# Substitutions in a minibinder against GDSL esterase/lipase 7

The target is GDSL esterase/lipase 7 from Mesangiospermae.

Target sequence: MPVDSLKHIIDHALYKLGARKMLLVGIGPLGCIPSQLSINNSTGACVERINELVMAFNKRLVPVMLELNSTLPGSFFVYENTYDSFYDIIKNPSKYGFTKNNQACCGNGRFGGAVSCLPLQTPCSDRDRYIFWDSFHPTQAANAVIARKCYSPSSTDCFPISASQLAKL

Starting binder sequence: GDDPWERAIALALERSSEHLARGDDEPSVEAFRIGDANFLVVPIPPPVGIVPIIIELDRDDRYEVRDRVREEVLRLFAES

Predicted complex (target, then binder):
Amino acid sequence: MPVDSLKHIIDHALYKLGARKMLLVGIGPLGCIPSQLSINNSTGACVERINELVMAFNKRLVPVMLELNSTLPGSFFVYENTYDSFYDIIKNPSKYGFTKNNQACCGNGRFGGAVSCLPLQTPCSDRDRYIFWDSFHPTQAANAVIARKCYSPSSTDCFPISASQLAKL
Amino acid sequence: GDDPWERAIALALERSSEHLARGDDEPSVEAFRIGDANFLVVPIPPPVGIVPIIIELDRDDRYEVRDRVREEVLRLFAES
């Protein structure tokens, strides 16, 4: 159903309005966000049954993208495997300059994920070392890393070409 | 980096997280100018999250395109 709606919007609206360079951003590992860890009483590990649902959905996106690419003349599609990009950062935080991979910089309770960041609350002092800003948002630093992983000419997280290659077409 | 496509991806990631957080604020089609480039970000809300579609526009009327796409997104998802 959502996959069919995606096809319709691209084919019926976007392409007809002149869109040619399109990038589809896959869903990240939602079982790893602080709110999900808190809600599911995790001991620190990602909630993998949620991640399994995300992976099952994401698997349906690539065939749809390939079909659209073959049927829409002059279009260029890229799929960003945000799931793998984000999971790599979470599993290898020090590789990317992070020291906190499951704790929100601003928030309360387990993992900072039980209560939303309040307006006057003091956040962590070193937000660039945190993957998560609050119970559900990545930090700007984390999003920048993921964007760079797709933009790099040698990207393995964006298919069939990198975002830098897409930009040049 | 400073390239418009790299910045557009980072922005789209930020916006998809906001939808998950708010729940009630339906994600909306947004139009952006980054450097000399115009972009549209179209969020598709499946049951398990958000799939942003990032589009570079060859047009100067990004807000008119945004509004027309918004109407189509609302039509498709309002009937479910």
């Amino acid at each position: 159903m959502p996959v069919d709606s995606l096809k319709h919007i691209i084919d019926h609206a976007l392409y007809k309005l002149g869109a040619r360079k399109m990038l589809l951003v896959g869903i990240g590992p939602l079982g790893c966000i602080p709110s999900q860890l808190s809600i599911n009483n995790s001991t620190g590990a990602c909630v993998e049954r949620i991640n399994e649902l995300v992976m099952a959905f994401n698997k349906r996106l690539v065939p749809v993208m390939l079909e659209l690419n073959s049927t829409l003349p002059g279009s260029f599609f890229v799929y960003e495997n945000t799931y793998d990009s984000f999971y790599d950062i979470i599993k290898n935080p020090s590789k990317y300059g992070f020291t906190k991979n499951n704790q929100a910089c601003c928030g309360n309770g387990r993992f900072g994920g039980a209560v939303s960041c309040l307006p006057l609350q003091t956040p962590c002092s070193d937000r660039d070392r945190y993957i998560f800003w609050d119970s559900f948002h990545p930090t700007q630093a984390a999003n920048a890393v993921i964007a760079r992983k797709c933009y790099s000419p040698s990207s393995t997280d964006c298919f069939p070409i990198s975002a830098s290659q897409l930009a040049k077409l | 980096g400073d390239d418009p496509w790299e910045r557009a991806i980072a922005l789209a990631l930020e916006r998809s997280s906001e939808h998950l957080a708010r729940g009630d604020d339906e994600p909306s089609v947004e139009a952006f100018r980054i450097g000399d480039a115009n972009f549209l970000v179209v969020p598709i809300p499946p049951p398990v999250g958000i799939v942003p579609i990032i589009i570079e526009l060859d047009r100067d009327d990004r807000y008119e395109v945004r509004d027309r796409v918004r109407e189509e997104v609302l039509r498709l998802f309002a009937e479910s």

Every structure and effect described here is computed, not measured.

## Glu18 to Ser

The Glu18 to Ser variant shows unchanged predicted binding, so the starting binder remains the working design. Glu18, in the binder's first helix, only grazes target His137, and serine makes no stable contact, which suggests there is little to lose.

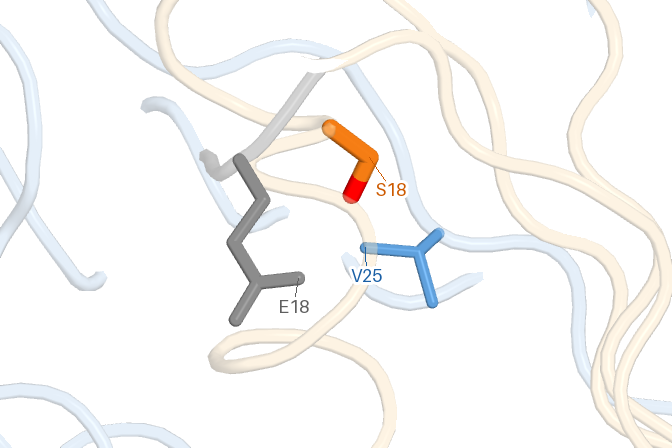
Glu18 to Ser near target Val25, with the old binder overlaid on the new pose, the old side chain gray, the new one orange and the target blue. Throughout, dashed lines are the polar contacts of just the one model drawn; the discussion ignores those that don't recur across predictions.

## Ala10 to Val and Phe77 to Tyr

With Ala10 to Val and Phe77 to Tyr, the binder is predicted to be on par with the working design, and neither is kept. In the first helix, valine firms up a marginal contact with target Asn143, while binder Glu18 gains a hydrogen bond to target His137. In the second helix, tyrosine loses phenylalanine's contact with target Ser5.

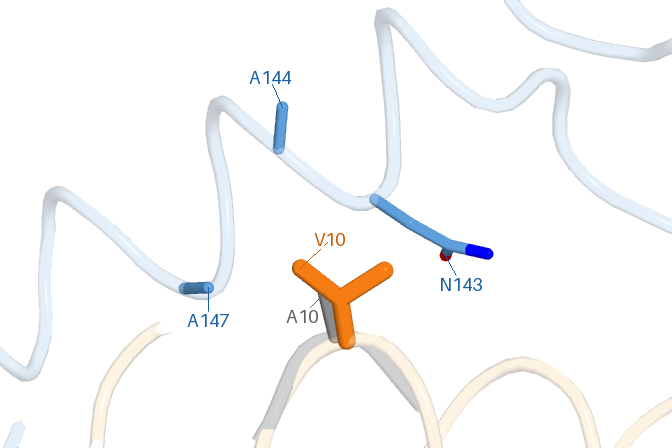
Ala10 to Val, with target Asn143, Ala144 and Ala147.

## Glu6 to Val and Ala10 to Arg

The variant with Glu6 to Val and Ala10 to Arg is no different in modelled binding and is set aside. The shorter Val6 retains target Tyr151 but loses Ala147 and Arg148, while the long Arg10 lies against target Ala144 and Ala147. These first-helix changes may offset each other.

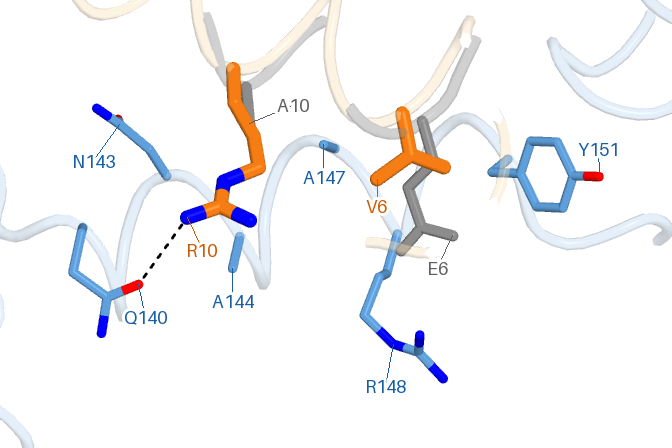
Glu6 to Val and Ala10 to Arg, with target Ala144, Ala147, Arg148 and Tyr151.

## Glu14 to Lys, Leu40 to Thr and Val48 to Ala

Together, Glu14 to Lys, Leu40 to Thr and Val48 to Ala are predicted to destabilize binding and are dropped. Position 14 still grazes target Asn143. Thr40, in the second strand, and Ala48, in the following loop, give up faint hydrophobic contacts. Binder Glu56 also loses its backbone hydrogen bond to target Lys21, so disturbed strand pairing may contribute, though no substitution is isolated.

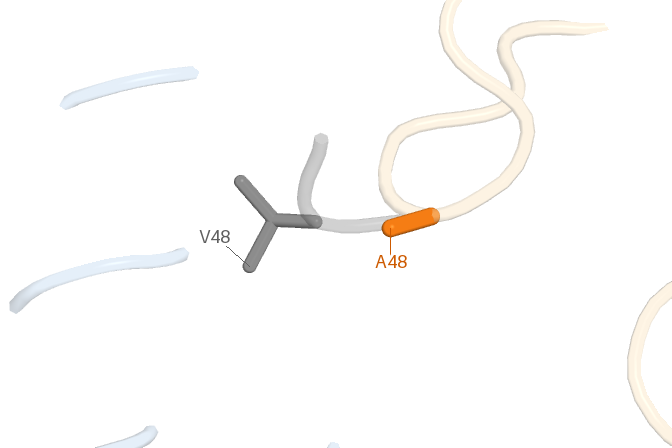
Val48 to Ala, with the old binder overlaid on the new pose and no target residue near enough to draw.

## Leu40 to Phe, Ile54 to Thr and Leu76 to Lys

The variant with Leu40 to Phe, Ile54 to Thr and Leu76 to Lys shows reduced predicted binding and is not kept. Phe40 finds no stable partner, while Lys76 retains target His8 and Ile9 and adds Ser5. Thr54, in the third strand, keeps its backbone bond to target Leu23 but loses Val25. A hydroxyl may suit this nonpolar surface poorly, but binder Glu56 also detaches from target Lys21, leaving the cause uncertain.

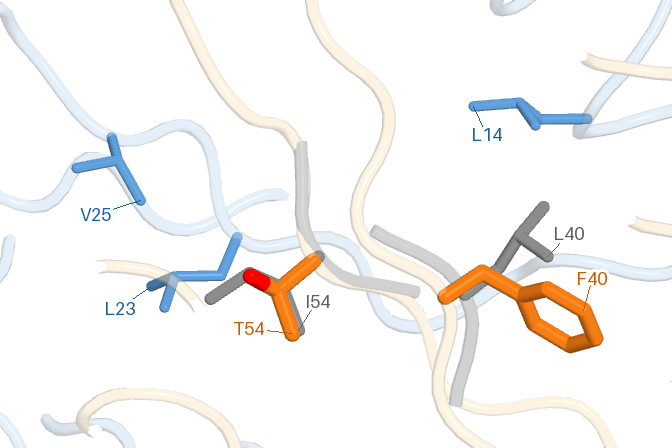
Ile54 to Thr and Leu40 to Phe, with target Leu14, Leu23 and Val25.

## Pro47 to Glu, Ile54 to Val and Ile55 to Val

Pro47 to Glu, Ile54 to Val and Ile55 to Val are expected to make a better binder, and all enter the working design. Glu47 loosens the loop's contact with target Pro2, Val54 loses target Val25, and Val55 still meets target Leu14, Ala19 and Met22. Binder Glu18 gains a backbone hydrogen bond to target His137, but the contacts do not clearly explain the improvement.

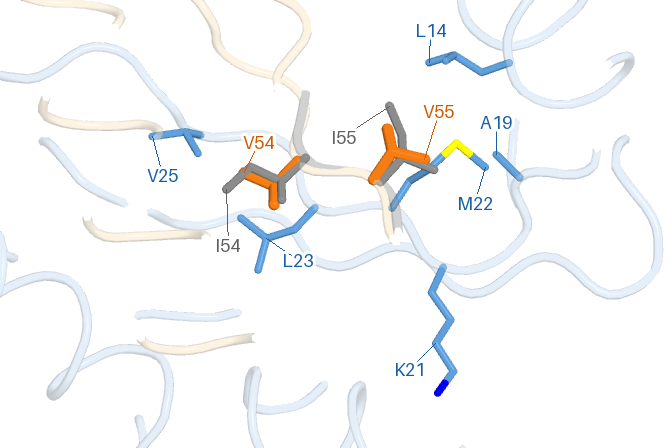
Ile55 to Val and Ile54 to Val, with target Leu14, Ala19, Met22, Leu23 and Val25.

## Ala10 to Val and Glu18 to Asp

The variant with Ala10 to Val and Glu18 to Asp is a stronger predicted binder and becomes the working design. Val10 settles against target Asn143. Asp18 hydrogen-bonds to target His137, replacing backbone bonds from binder positions 17 and 18. Val10 brings no gain in the earlier trial, which hints at aspartate, but the differing backgrounds prevent a firm assignment.

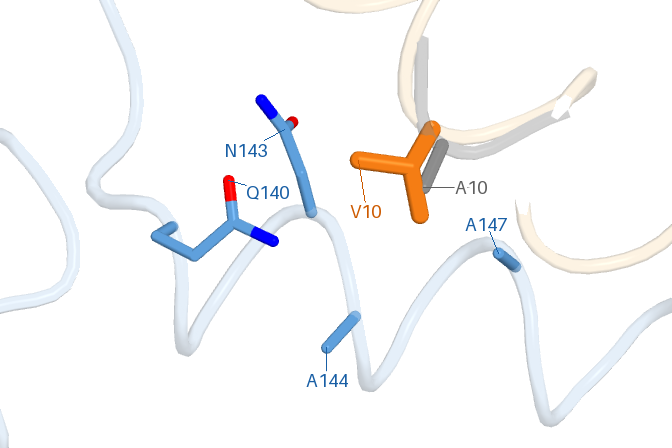
Ala10 to Val, with target Gln140, Asn143, Ala144 and Ala147.

## Glu56 to Gln

Glu56 to Gln is computed to be neutral for binding, and glutamate stays. Glutamine removes the third strand's salt bridge to target Lys21 but preserves the packing and backbone hydrogen bond, so the charge appears dispensable.

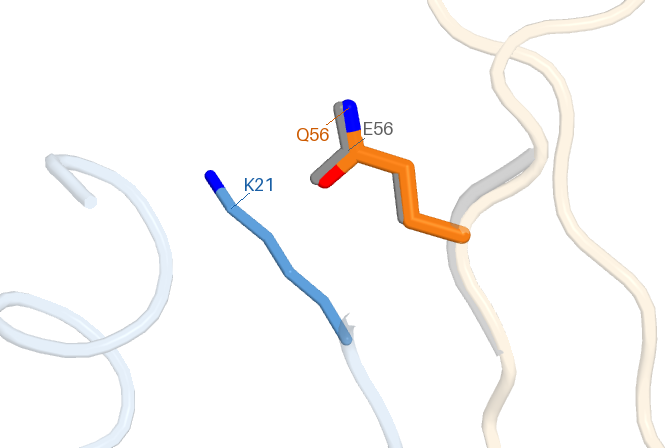
Glu56 to Gln, with target Lys21.

## Ala21 to His and Val48 to Asp

The variant with Ala21 to His and Val48 to Asp shows reduced modelled binding and is discarded. His21, in the first helix, touches target Phe136 as alanine does. Val48 by now rests on target Phe57, and aspartate loses that contact. Placing a charge beside a hydrophobic patch is a plausible cause, though histidine may share the blame.

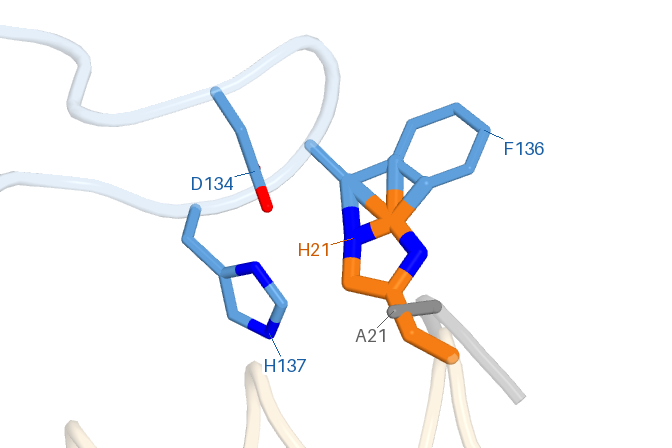
Ala21 to His, with target Asp134, Phe136 and His137.

## Pro52 to Leu

With Pro52 to Leu, the binder is expected to match the working design, which keeps proline. Either residue lies against target Val25 and forms a backbone hydrogen bond with it, suggesting that strand pairing here does not need the proline ring.

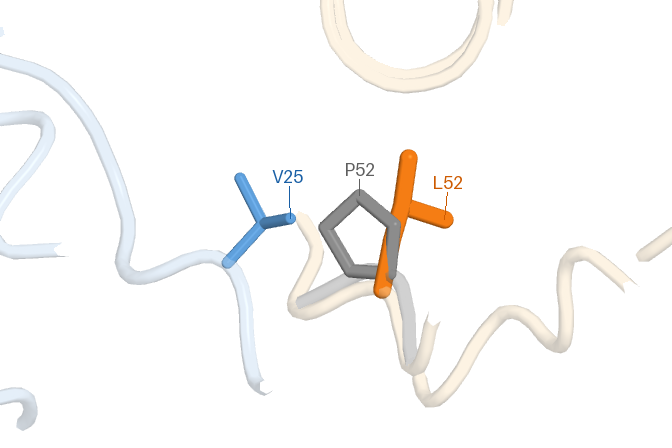
Pro52 to Leu, with target Val25.

## Trp5 to Arg

The Trp5 to Arg variant is a weaker predicted binder, so tryptophan stays. From the first helix, its ring spans target Lys21, Leu23, Leu166 and Ala167, whereas arginine reaches only Ala167. Binder Glu56 also loses its packing and salt bridge with target Lys21. A flexible, charged side chain probably cannot replace a broad ring on this largely nonpolar surface.

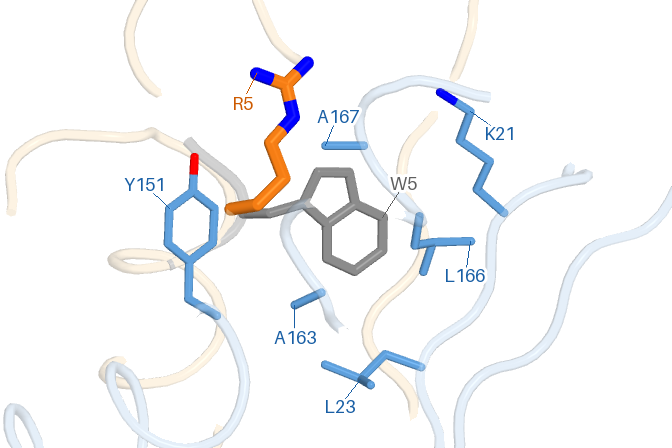
Trp5 to Arg, with target Lys21, Leu23, Leu166 and Ala167.

## Pro46 to Met

Pro46 to Met is predicted to stabilize binding and joins the working design. At the end of the second strand, proline touches target Pro2 and Phe57. Methionine keeps Phe57 and trades Pro2 for Val3 and Leu6, while binder Pro45 gains a backbone hydrogen bond with target Met1. The longer side chain probably fills this hydrophobic site better, and a freer backbone may help the pairing.

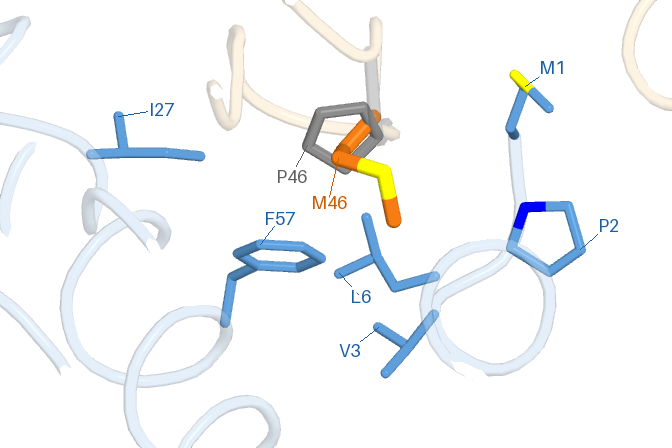
Pro46 to Met, with target Met1, Pro2, Val3, Leu6 and Phe57.

## Met46 to Phe

The Met46 to Phe variant shows unchanged computed binding, and methionine stays. The ring retains methionine's partners and adds target Met1 and Pro2, but binder Glu47 loses target Phe57 and a salt bridge to target Arg60. The extra bulk seems tolerated without net benefit.

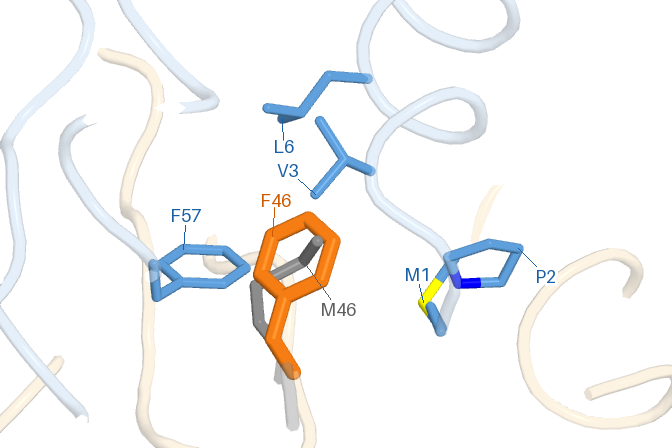
Met46 to Phe, with target Met1, Pro2, Val3, Leu6 and Phe57.

## Ser17 to Thr, Pro45 to Ala and Ile53 to Tyr

Ser17 to Thr, Pro45 to Ala and Ile53 to Tyr are expected to make a poorer binder, and none is kept. Thr17 adds target Pro138 and a backbone hydrogen bond to His137. Ala45 stays bonded to target Met1 but no longer rests against it. Tyr53 exchanges target Leu14 for Leu24 and hydrogen-bonds to the backbone of target Leu6. Its polar ring may fit this aliphatic site badly, although the trial does not isolate it.

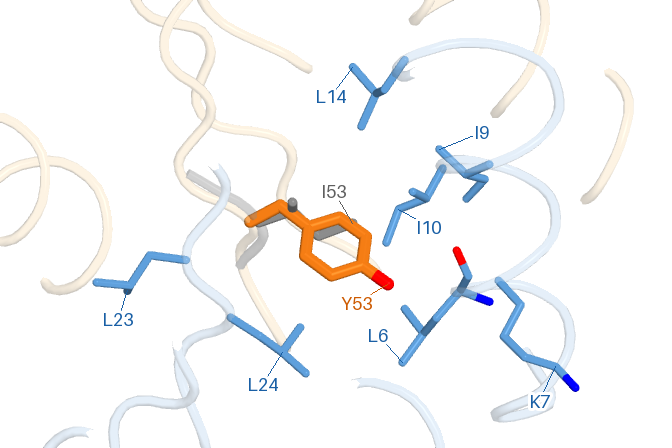
Ile53 to Tyr, with target Leu6, Ile10, Leu14 and Leu24.

## Glu72 to Asp

Glu72 to Asp is neutral for modelled binding and is not adopted. The shorter side chain, in the second helix, retains target Ala13 but loses its hydrogen bond and packing with target His8, which therefore seem inessential.

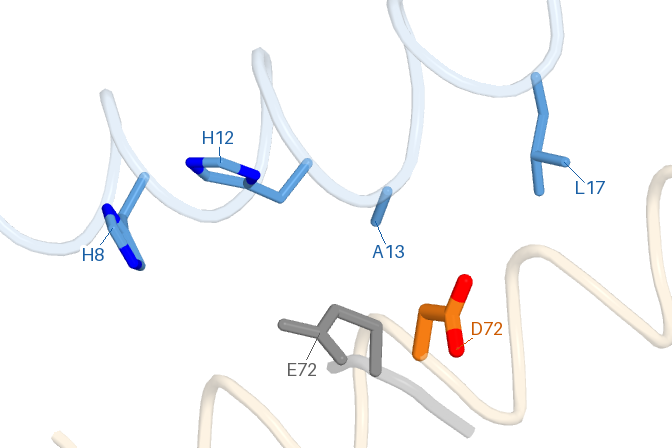
Glu72 to Asp, with target His8, His12, Ala13 and Leu17.

## The resulting design

The best design carries Ala10 to Val, Glu18 to Asp, Pro46 to Met, Pro47 to Glu, Ile54 to Val and Ile55 to Val. Its predicted binding is far better than that of the starting binder, and its interface is modelled with confidence.

Final binder sequence: GDDPWERAIVLALERSSDHLARGDDEPSVEAFRIGDANFLVVPIPMEVGIVPIVVELDRDDRYEVRDRVREEVLRLFAES

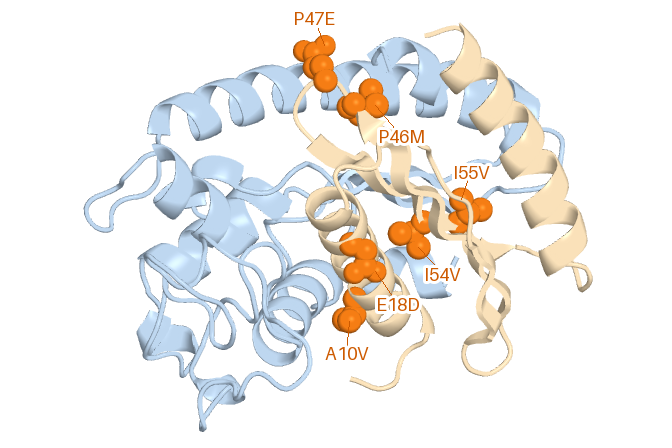
The whole final complex, with the target pale blue, the binder pale orange and the substituted side chains as orange spheres.

## What the target wants from a binder

The predictions favor a binder strand, positions 52 to 56, whose backbone pairs with target Val25, Leu23 and Lys21, with aliphatic side chains at 53 to 55. They favor tryptophan at binder position 5 and a large hydrophobic residue, methionine or phenylalanine, at 46. Single substitutions support both choices. With less certainty, they favor valine at binder positions 10 and 48, and aspartate at 18 facing target His137.

Binder positions 52, 56 and 72 tolerate the alternatives tried. The clearest thing to avoid is arginine at 5. Alanine or aspartate at 48, tyrosine at 53 and threonine at 54 are also suspect, as is losing the backbone bond to target Lys21, though each appears only in combined substitutions.